Designing a minibinder against endoribonuclease YbeY

Target, endoribonuclease YbeY from Trueperaceae: MRVEVIDETDRFRHPEVLERALSRLGRELGAGERDVTIVLVDDETIAARNLADRDVEGPTDVLAYPLHEPDDVGLPIVPTLGDILISLDTAERQAPDHGLDTRQEVLVLAAHGLTHLLGHDHPDPESWSAFETAQARVLELTAEDDHG

Starting binder: SDKEVRRLIKKYKEQALELLNTMDNYSEAEALRKANAILEKVRDLHAKAPKKFKKKIQKLVRVVKLIMFLIENPGSEIEQQLRDWITAAIAAD

Predicted starting complex, target first:
Amino acid sequence: MRVEVIDETDRFRHPEVLERALSRLGRELGAGERDVTIVLVDDETIAARNLADRDVEGPTDVLAYPLHEPDDVGLPIVPTLGDILISLDTAERQAPDHGLDTRQEVLVLAAHGLTHLLGHDHPDPESWSAFETAQARVLELTAEDDHG
Amino acid sequence: SDKEVRRLIKKYKEQALELLNTMDNYSEAEALRKANAILEKVRDLHAKAPKKFKKKIQKLVRVVKLIMFLIENPGSEIEQQLRDWITAAIAAD
């Protein structure tokens, strides 16, 4: 899978680690010929999007924006899945609570967003298992790269 | 106001359609700059607009991103189907 990371905060180091891990996860999930964009933003930016899109005040950790919607009759499928917006500020705050560093938290949030873009957005046991499996897998893939 | 939001939606739909019809006259980089300029304006409108416009404006965000796909992938097998869909989406209320 092709992964592009756009860091609007200029604070995220080594985006190639995120790109490699998520690219491998996407191939394992059957999306090897698809592409996705990850946009790293601050709390102010994602809070504006959260309010606009979900009518919820305040920041959130991740928002996913699919390029195809279910009611798009006659829209041909393009390789682009969509965008995943992640607040780096929120990831930095949340990471310690999860026993992760910031990079690992961003990876987990990106895997979560990817699972949404692949159509696992129903709150049933099968959908929750897909989210958990993707999150665990992306951390494994990163650990494999790090100790090489 | 509602009237101003509707005016801006119409304006940005017209700009997106114009770009779709003229993008072959620009380099890829120039066409993408124009598409990104429209996208920024549509996203800003999305953030400021009342809830009742949110789905319509988000669809326009997706329309501009599909135009960017066409700019990046000249001669795509699905190009005419995408152009037809985008044109219909812009024309819809």

All structures and outcomes here come from computation, and none has been measured.

1. The first candidate combines the binder mutations H46W, L82M and W85K, and is far inferior by the score to the starting design, which remains the baseline. Originally, binder H46 in helix 2 hydrogen-bonds to target D53. In helix 4, L82 rests on target P76, while W85 covers target D72, G74 and L75 and hydrogen-bonds to the V73 backbone. The mutant cannot be placed reliably on the target, and no single mutation can be blamed.

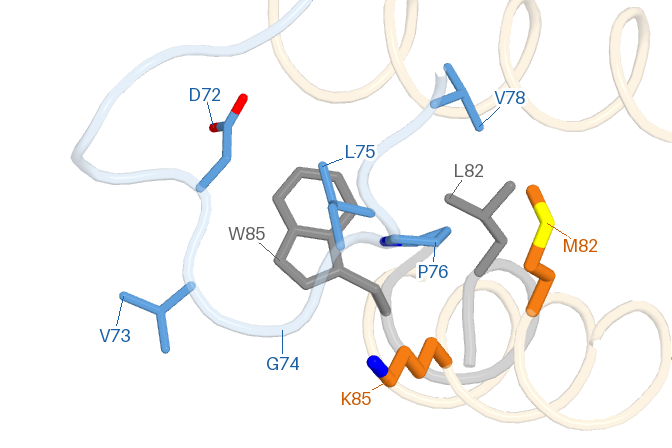
W85K and L82M beside target G74, L75 and P76, with old side chains gray, new ones orange and target residues blue. Here and below, any dashes link polar atoms that lie close in one sampled model; the text follows the consensus of the predictions, so the two can differ.

2. E79M, in helix 4, is superior by the score and joins the baseline. Neither glutamate nor methionine touches the target steadily. Elsewhere, binder R43 loses its salt bridge to target D83, and binder L66 and W85 give up some packing, so the contacts do not explain the gain.

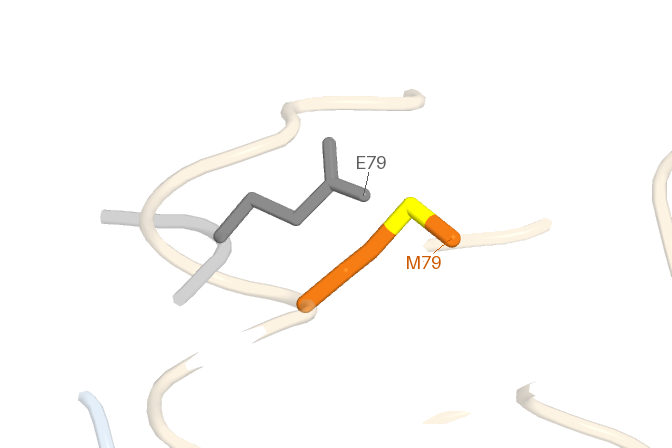
E79M, with no target residue near enough to draw.

3. Q58N, in helix 3, scores about level with the baseline and is not kept. Both amides only graze target D53, so shortening the side chain probably disturbs little.

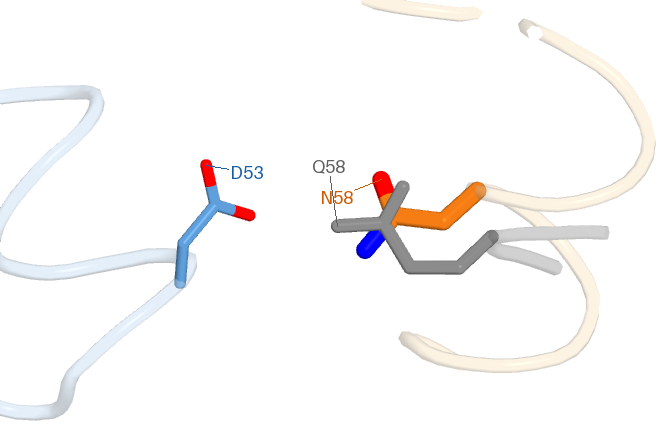
Q58N beside target D53.

4. By the score, Q81K in helix 4 is inferior. Glutamine lies against target P76, whereas lysine hardly reaches it, and binder L82 also leaves that proline. Contacts gained elsewhere, including the return of binder R43 to target D83, apparently cannot make up for the lost packing.

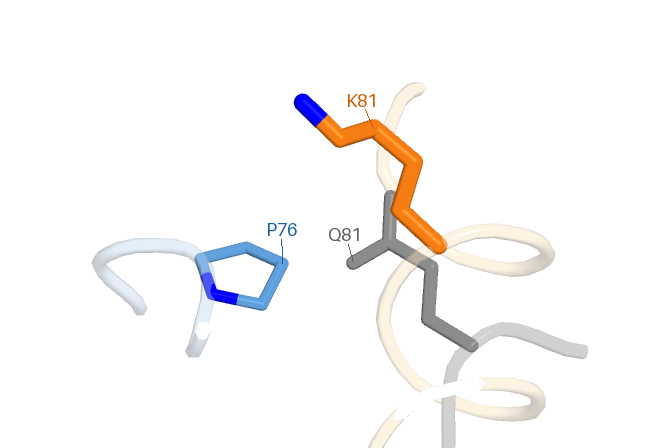
Q81K beside target P76.

5. K59R, K65R and L66F, all in helix 3, make a candidate that is far inferior by the score. Binder R59 trades packing on target L75 for salt bridges to D71 and D72, and binder R65 preserves the bridge to target D83. Binder F66 adds target L75 and P76 to the leucine's partners, L67 and V78, but binder L82 loses target P76. The larger ring may crowd this patch, though its effect is not isolated.

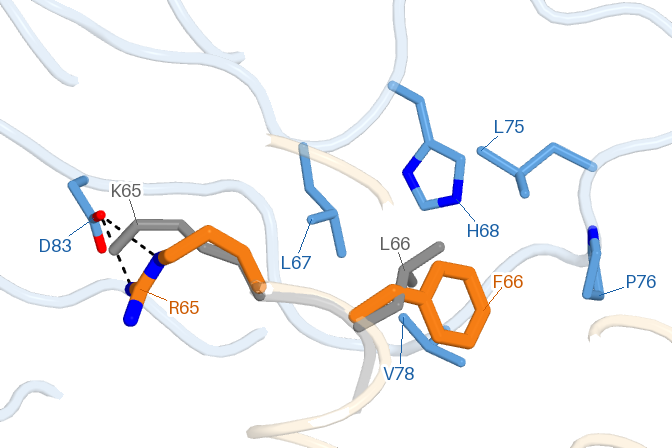
L66F and K65R among target L67, L75, P76, V78 and D83.

6. L82Q is far inferior by the score. The binder shifts, and glutamine abandons target P76 to meet L67 and T80 and hydrogen-bond to D83. Binder R62 and L66 lose packing on target L67 and V78, respectively. The nonpolar leucine seems to help hold the binder in register.

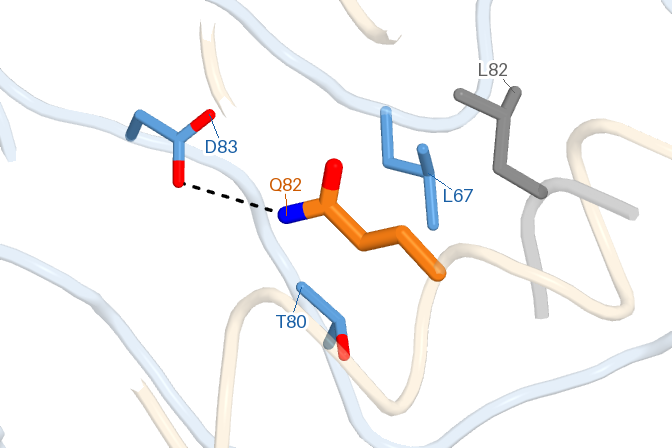
L82Q near target L67, T80 and D83, with the old binder overlaid on the new pose.

7. With R43E in helix 2 and R62V and F69R in helix 3, the score is far inferior, and no dependable binding arrangement emerges. R43E might ease repulsion from target R49. However, valine cannot reproduce binder R62's salt bridge to target D72 or its hydrogen bond to the L67 backbone, and F69R puts charge where a ring lay on target V78 and P79. Either could contribute.

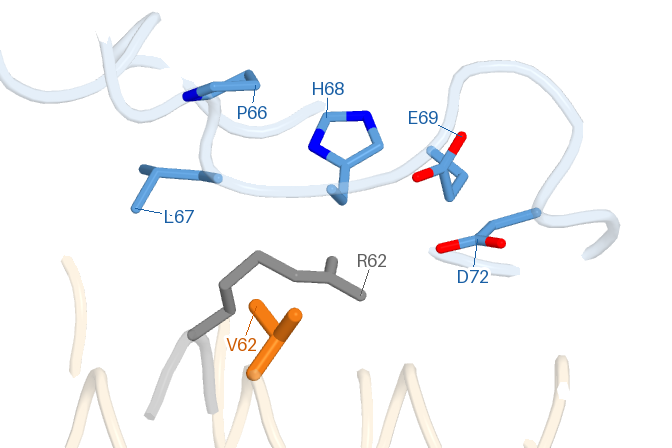
R62V near target L67, E69 and D72.

8. R62L alone is far inferior by the score. Leucine sits against target L67 and H68 but forfeits the D72 salt bridge, the L67 backbone hydrogen bond and the contact with E69. This acidic loop appears to suit arginine, which offers both a long stem for packing and a charged tip.

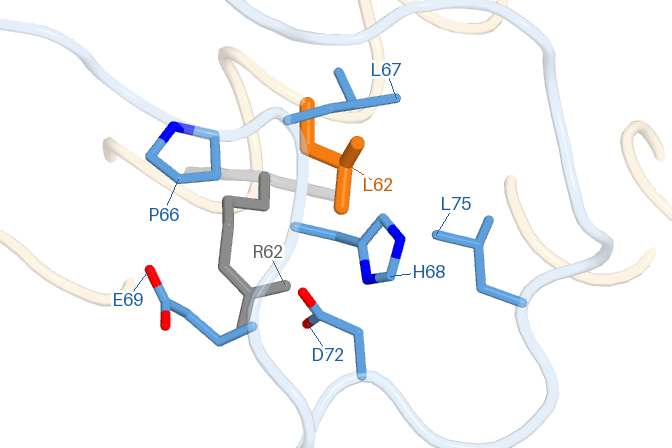
R62L among target L67, H68, E69 and D72.

9. Together, Q58N, L66F and F69E give a far inferior score. Binder F66 again spreads over the target's nonpolar patch. Binder E69 hydrogen-bonds to target T80, but gives up V78 and P79 and brings its negative charge near target D35. Since Q58N alone was neutral, suspicion falls on the other two mutations.

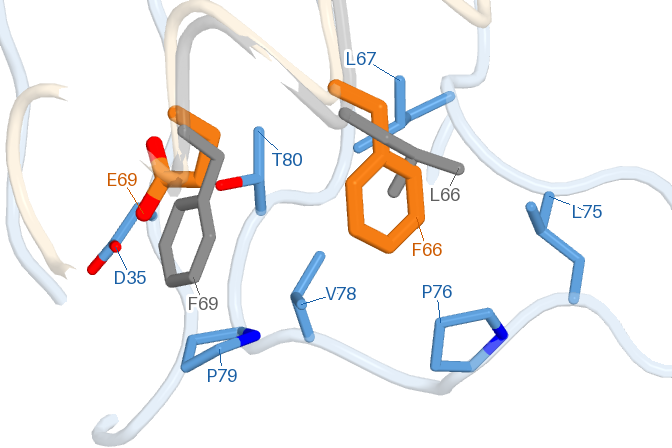
L66F and F69E near target D35, L67, V78, P79 and T80.

10. K59R, K65R and F69Y leave the score essentially unchanged, so the baseline stands. Binder R59 pairs with target D72, R65 adds hydrogen bonds to the target backbone at Y65 and P66, and binder Y69 covers target V78, P79 and T80. Binder R62 and L66 each lose a contact with target L67, perhaps offsetting these gains. Both arginines are tolerated here, which points toward L66F as the problem in candidate 5.

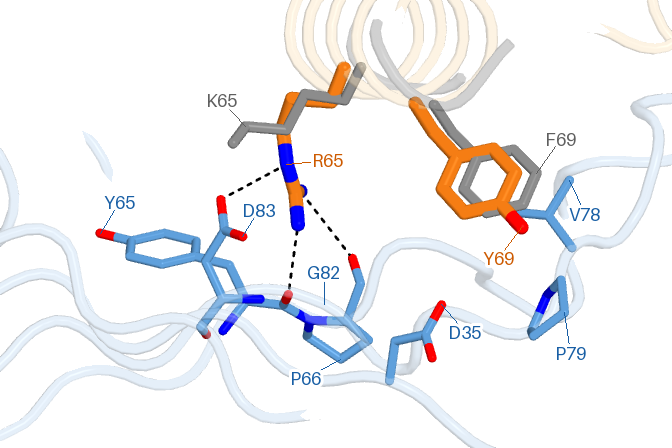
F69Y and K65R beside target Y65, P66, V78, P79 and D83.

11. F69L proves far inferior by the score. Leucine keeps target V78 but exchanges P79 for T80, and binder R62 and L66 lose some packing too. Hydrophobicity alone seems insufficient: an aromatic ring offers a flat face to proline that leucine cannot supply.

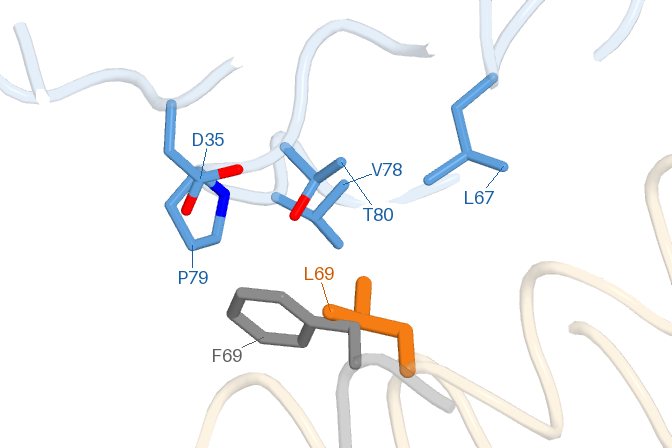
F69L beside target V78, P79 and T80.

12. K59R, F69Y and E72R, all in helix 3, are superior by the score, and join E79M in the baseline. Binder R59 bridges to target D72, Y69 keeps a ring on target V78 and P79, and binder V63 and L66 pick up target L75, although binder R62 loses its backbone hydrogen bond. Where binder E72 had no steady partner, arginine pairs with target E4. Comparison with candidate 10 suggests that this bridge helps, but the two also differ at binder position 65.

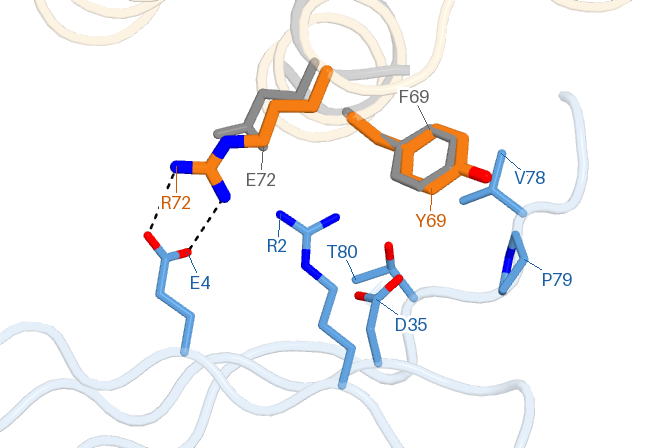
F69Y and E72R near target R2, E4, V78 and P79.

13. The combination of R62N, Y69G and R72N is far inferior to the new baseline by the score, and its placement on the target is uncertain. It removes the charges that paired with target D72 and E4, along with the ring over V78 and P79. Glycine may also destabilize the helix, and these effects cannot be separated.

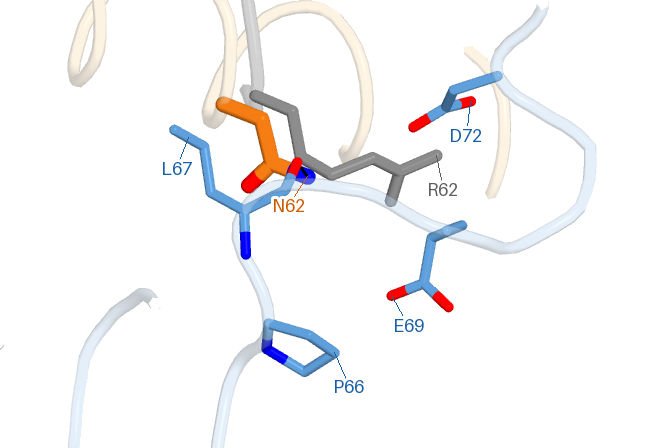
R62N near target L67, E69 and D72.

14. H46F, R59L and K65M yield a far inferior score. Binder F46 loses the hydrogen bond to target D53, binder L59 only brushes target D72 and L75, and binder M65 swaps the bridge to target D83 for packing on Y65 and L67. Each mutation deprives a target acid of a polar partner, which plausibly outweighs the hydrogen bonds gained elsewhere.

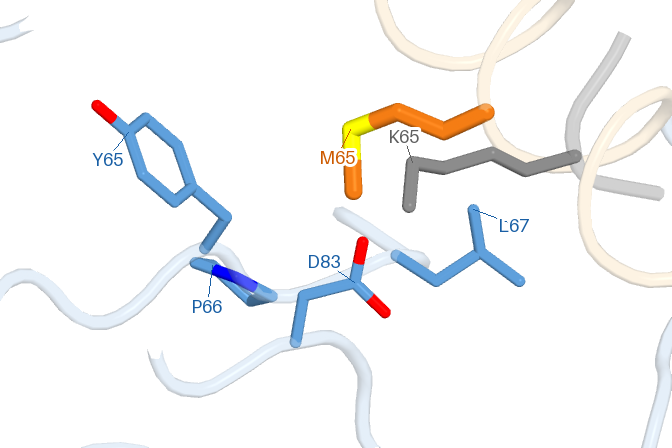
K65M among target Y65, P66, L67 and D83.

15. By the score, L82R is far inferior. Arginine lies on target V78 instead of P76. Binder I78 and Q81 also leave that proline, and Q81 loses its hydrogen bond to the target G74 backbone. As with L82Q, a polar replacement seems to undo the seating of helix 4.

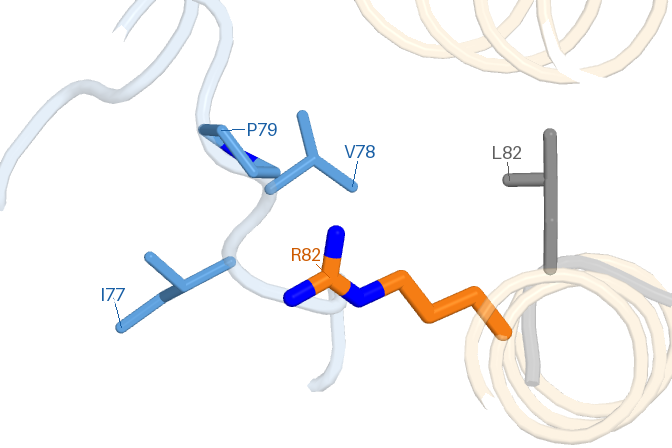
L82R near target I77, V78 and P79, with the old binder overlaid on the new pose.

16. K65Y is inferior by the score. Tyrosine packs against target L67 and D83 and hydrogen-bonds to the latter, but the salt bridge is gone. A neutral hydroxyl is probably a poorer partner for this aspartate than a positive charge.

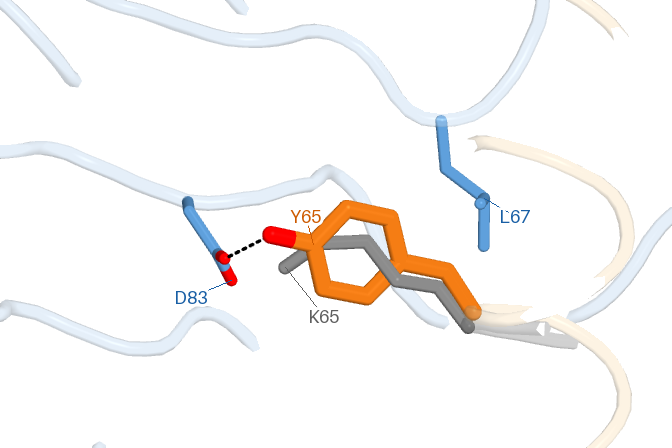
K65Y beside target L67 and D83.

17. T87I, in helix 4, comes out far inferior by the score. Neither side chain has a lasting target contact, so nothing direct explains the drop. The effect may be indirect, since binder V63, L66 and Q81 lose contacts with target L75, P76 and G74, respectively.

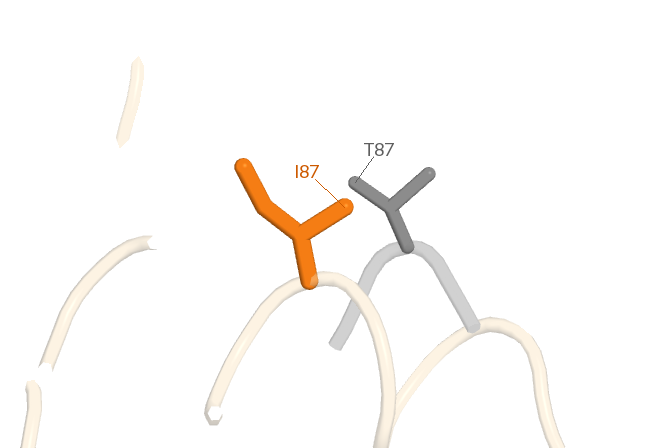
T87I, with the old binder overlaid on the new pose and no target residue near enough to draw.

The best design is candidate 12, which carries K59R, F69Y, E72R and E79M and is far superior to the start by the score, with a confidently predicted interface.

Final binder: SDKEVRRLIKKYKEQALELLNTMDNYSEAEALRKANAILEKVRDLHAKAPKKFKKKIQRLVRVVKLIMYLIRNPGSEIMQQLRDWITAAIAAD

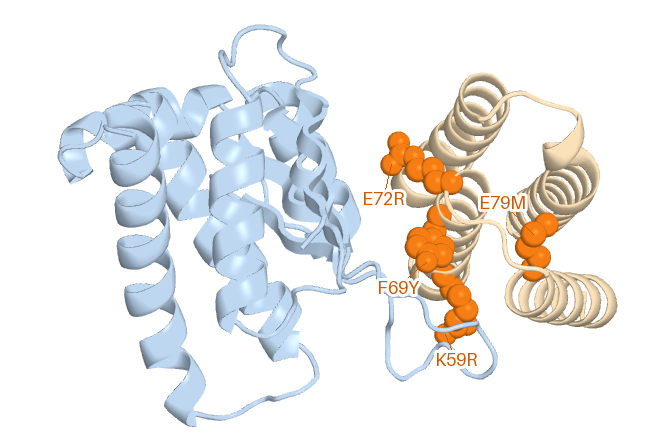
The final complex, with the target pale blue, the binder pale orange and side chains that differ from the start as orange spheres.

The predictions favor a binder that covers the target's nonpolar loop residues L67, L75, P76, V78 and P79. On the binder, this means leucine at 66 and 82 and an aromatic ring at 69, supported by V63, I78, glutamine at 81 and tryptophan at 85. Around that patch, they favor partners for the target's acids: arginine at binder 62 for target D72, and a positive charge at binder 65 for target D83. Binder R59, R72 and H46 pair with target D72, E4 and D53, respectively, though their value is seen only through combined mutations.

They disfavor polar residues at binder 82, loss of the ring at 69, loss of charge at 62 or 65, lysine at 81 and probably extra bulk at 66. More contacts do not guarantee stronger predicted binding, and binder positions with no steady contact still matter: methionine is favored over glutamate at 79, and threonine over isoleucine at 87.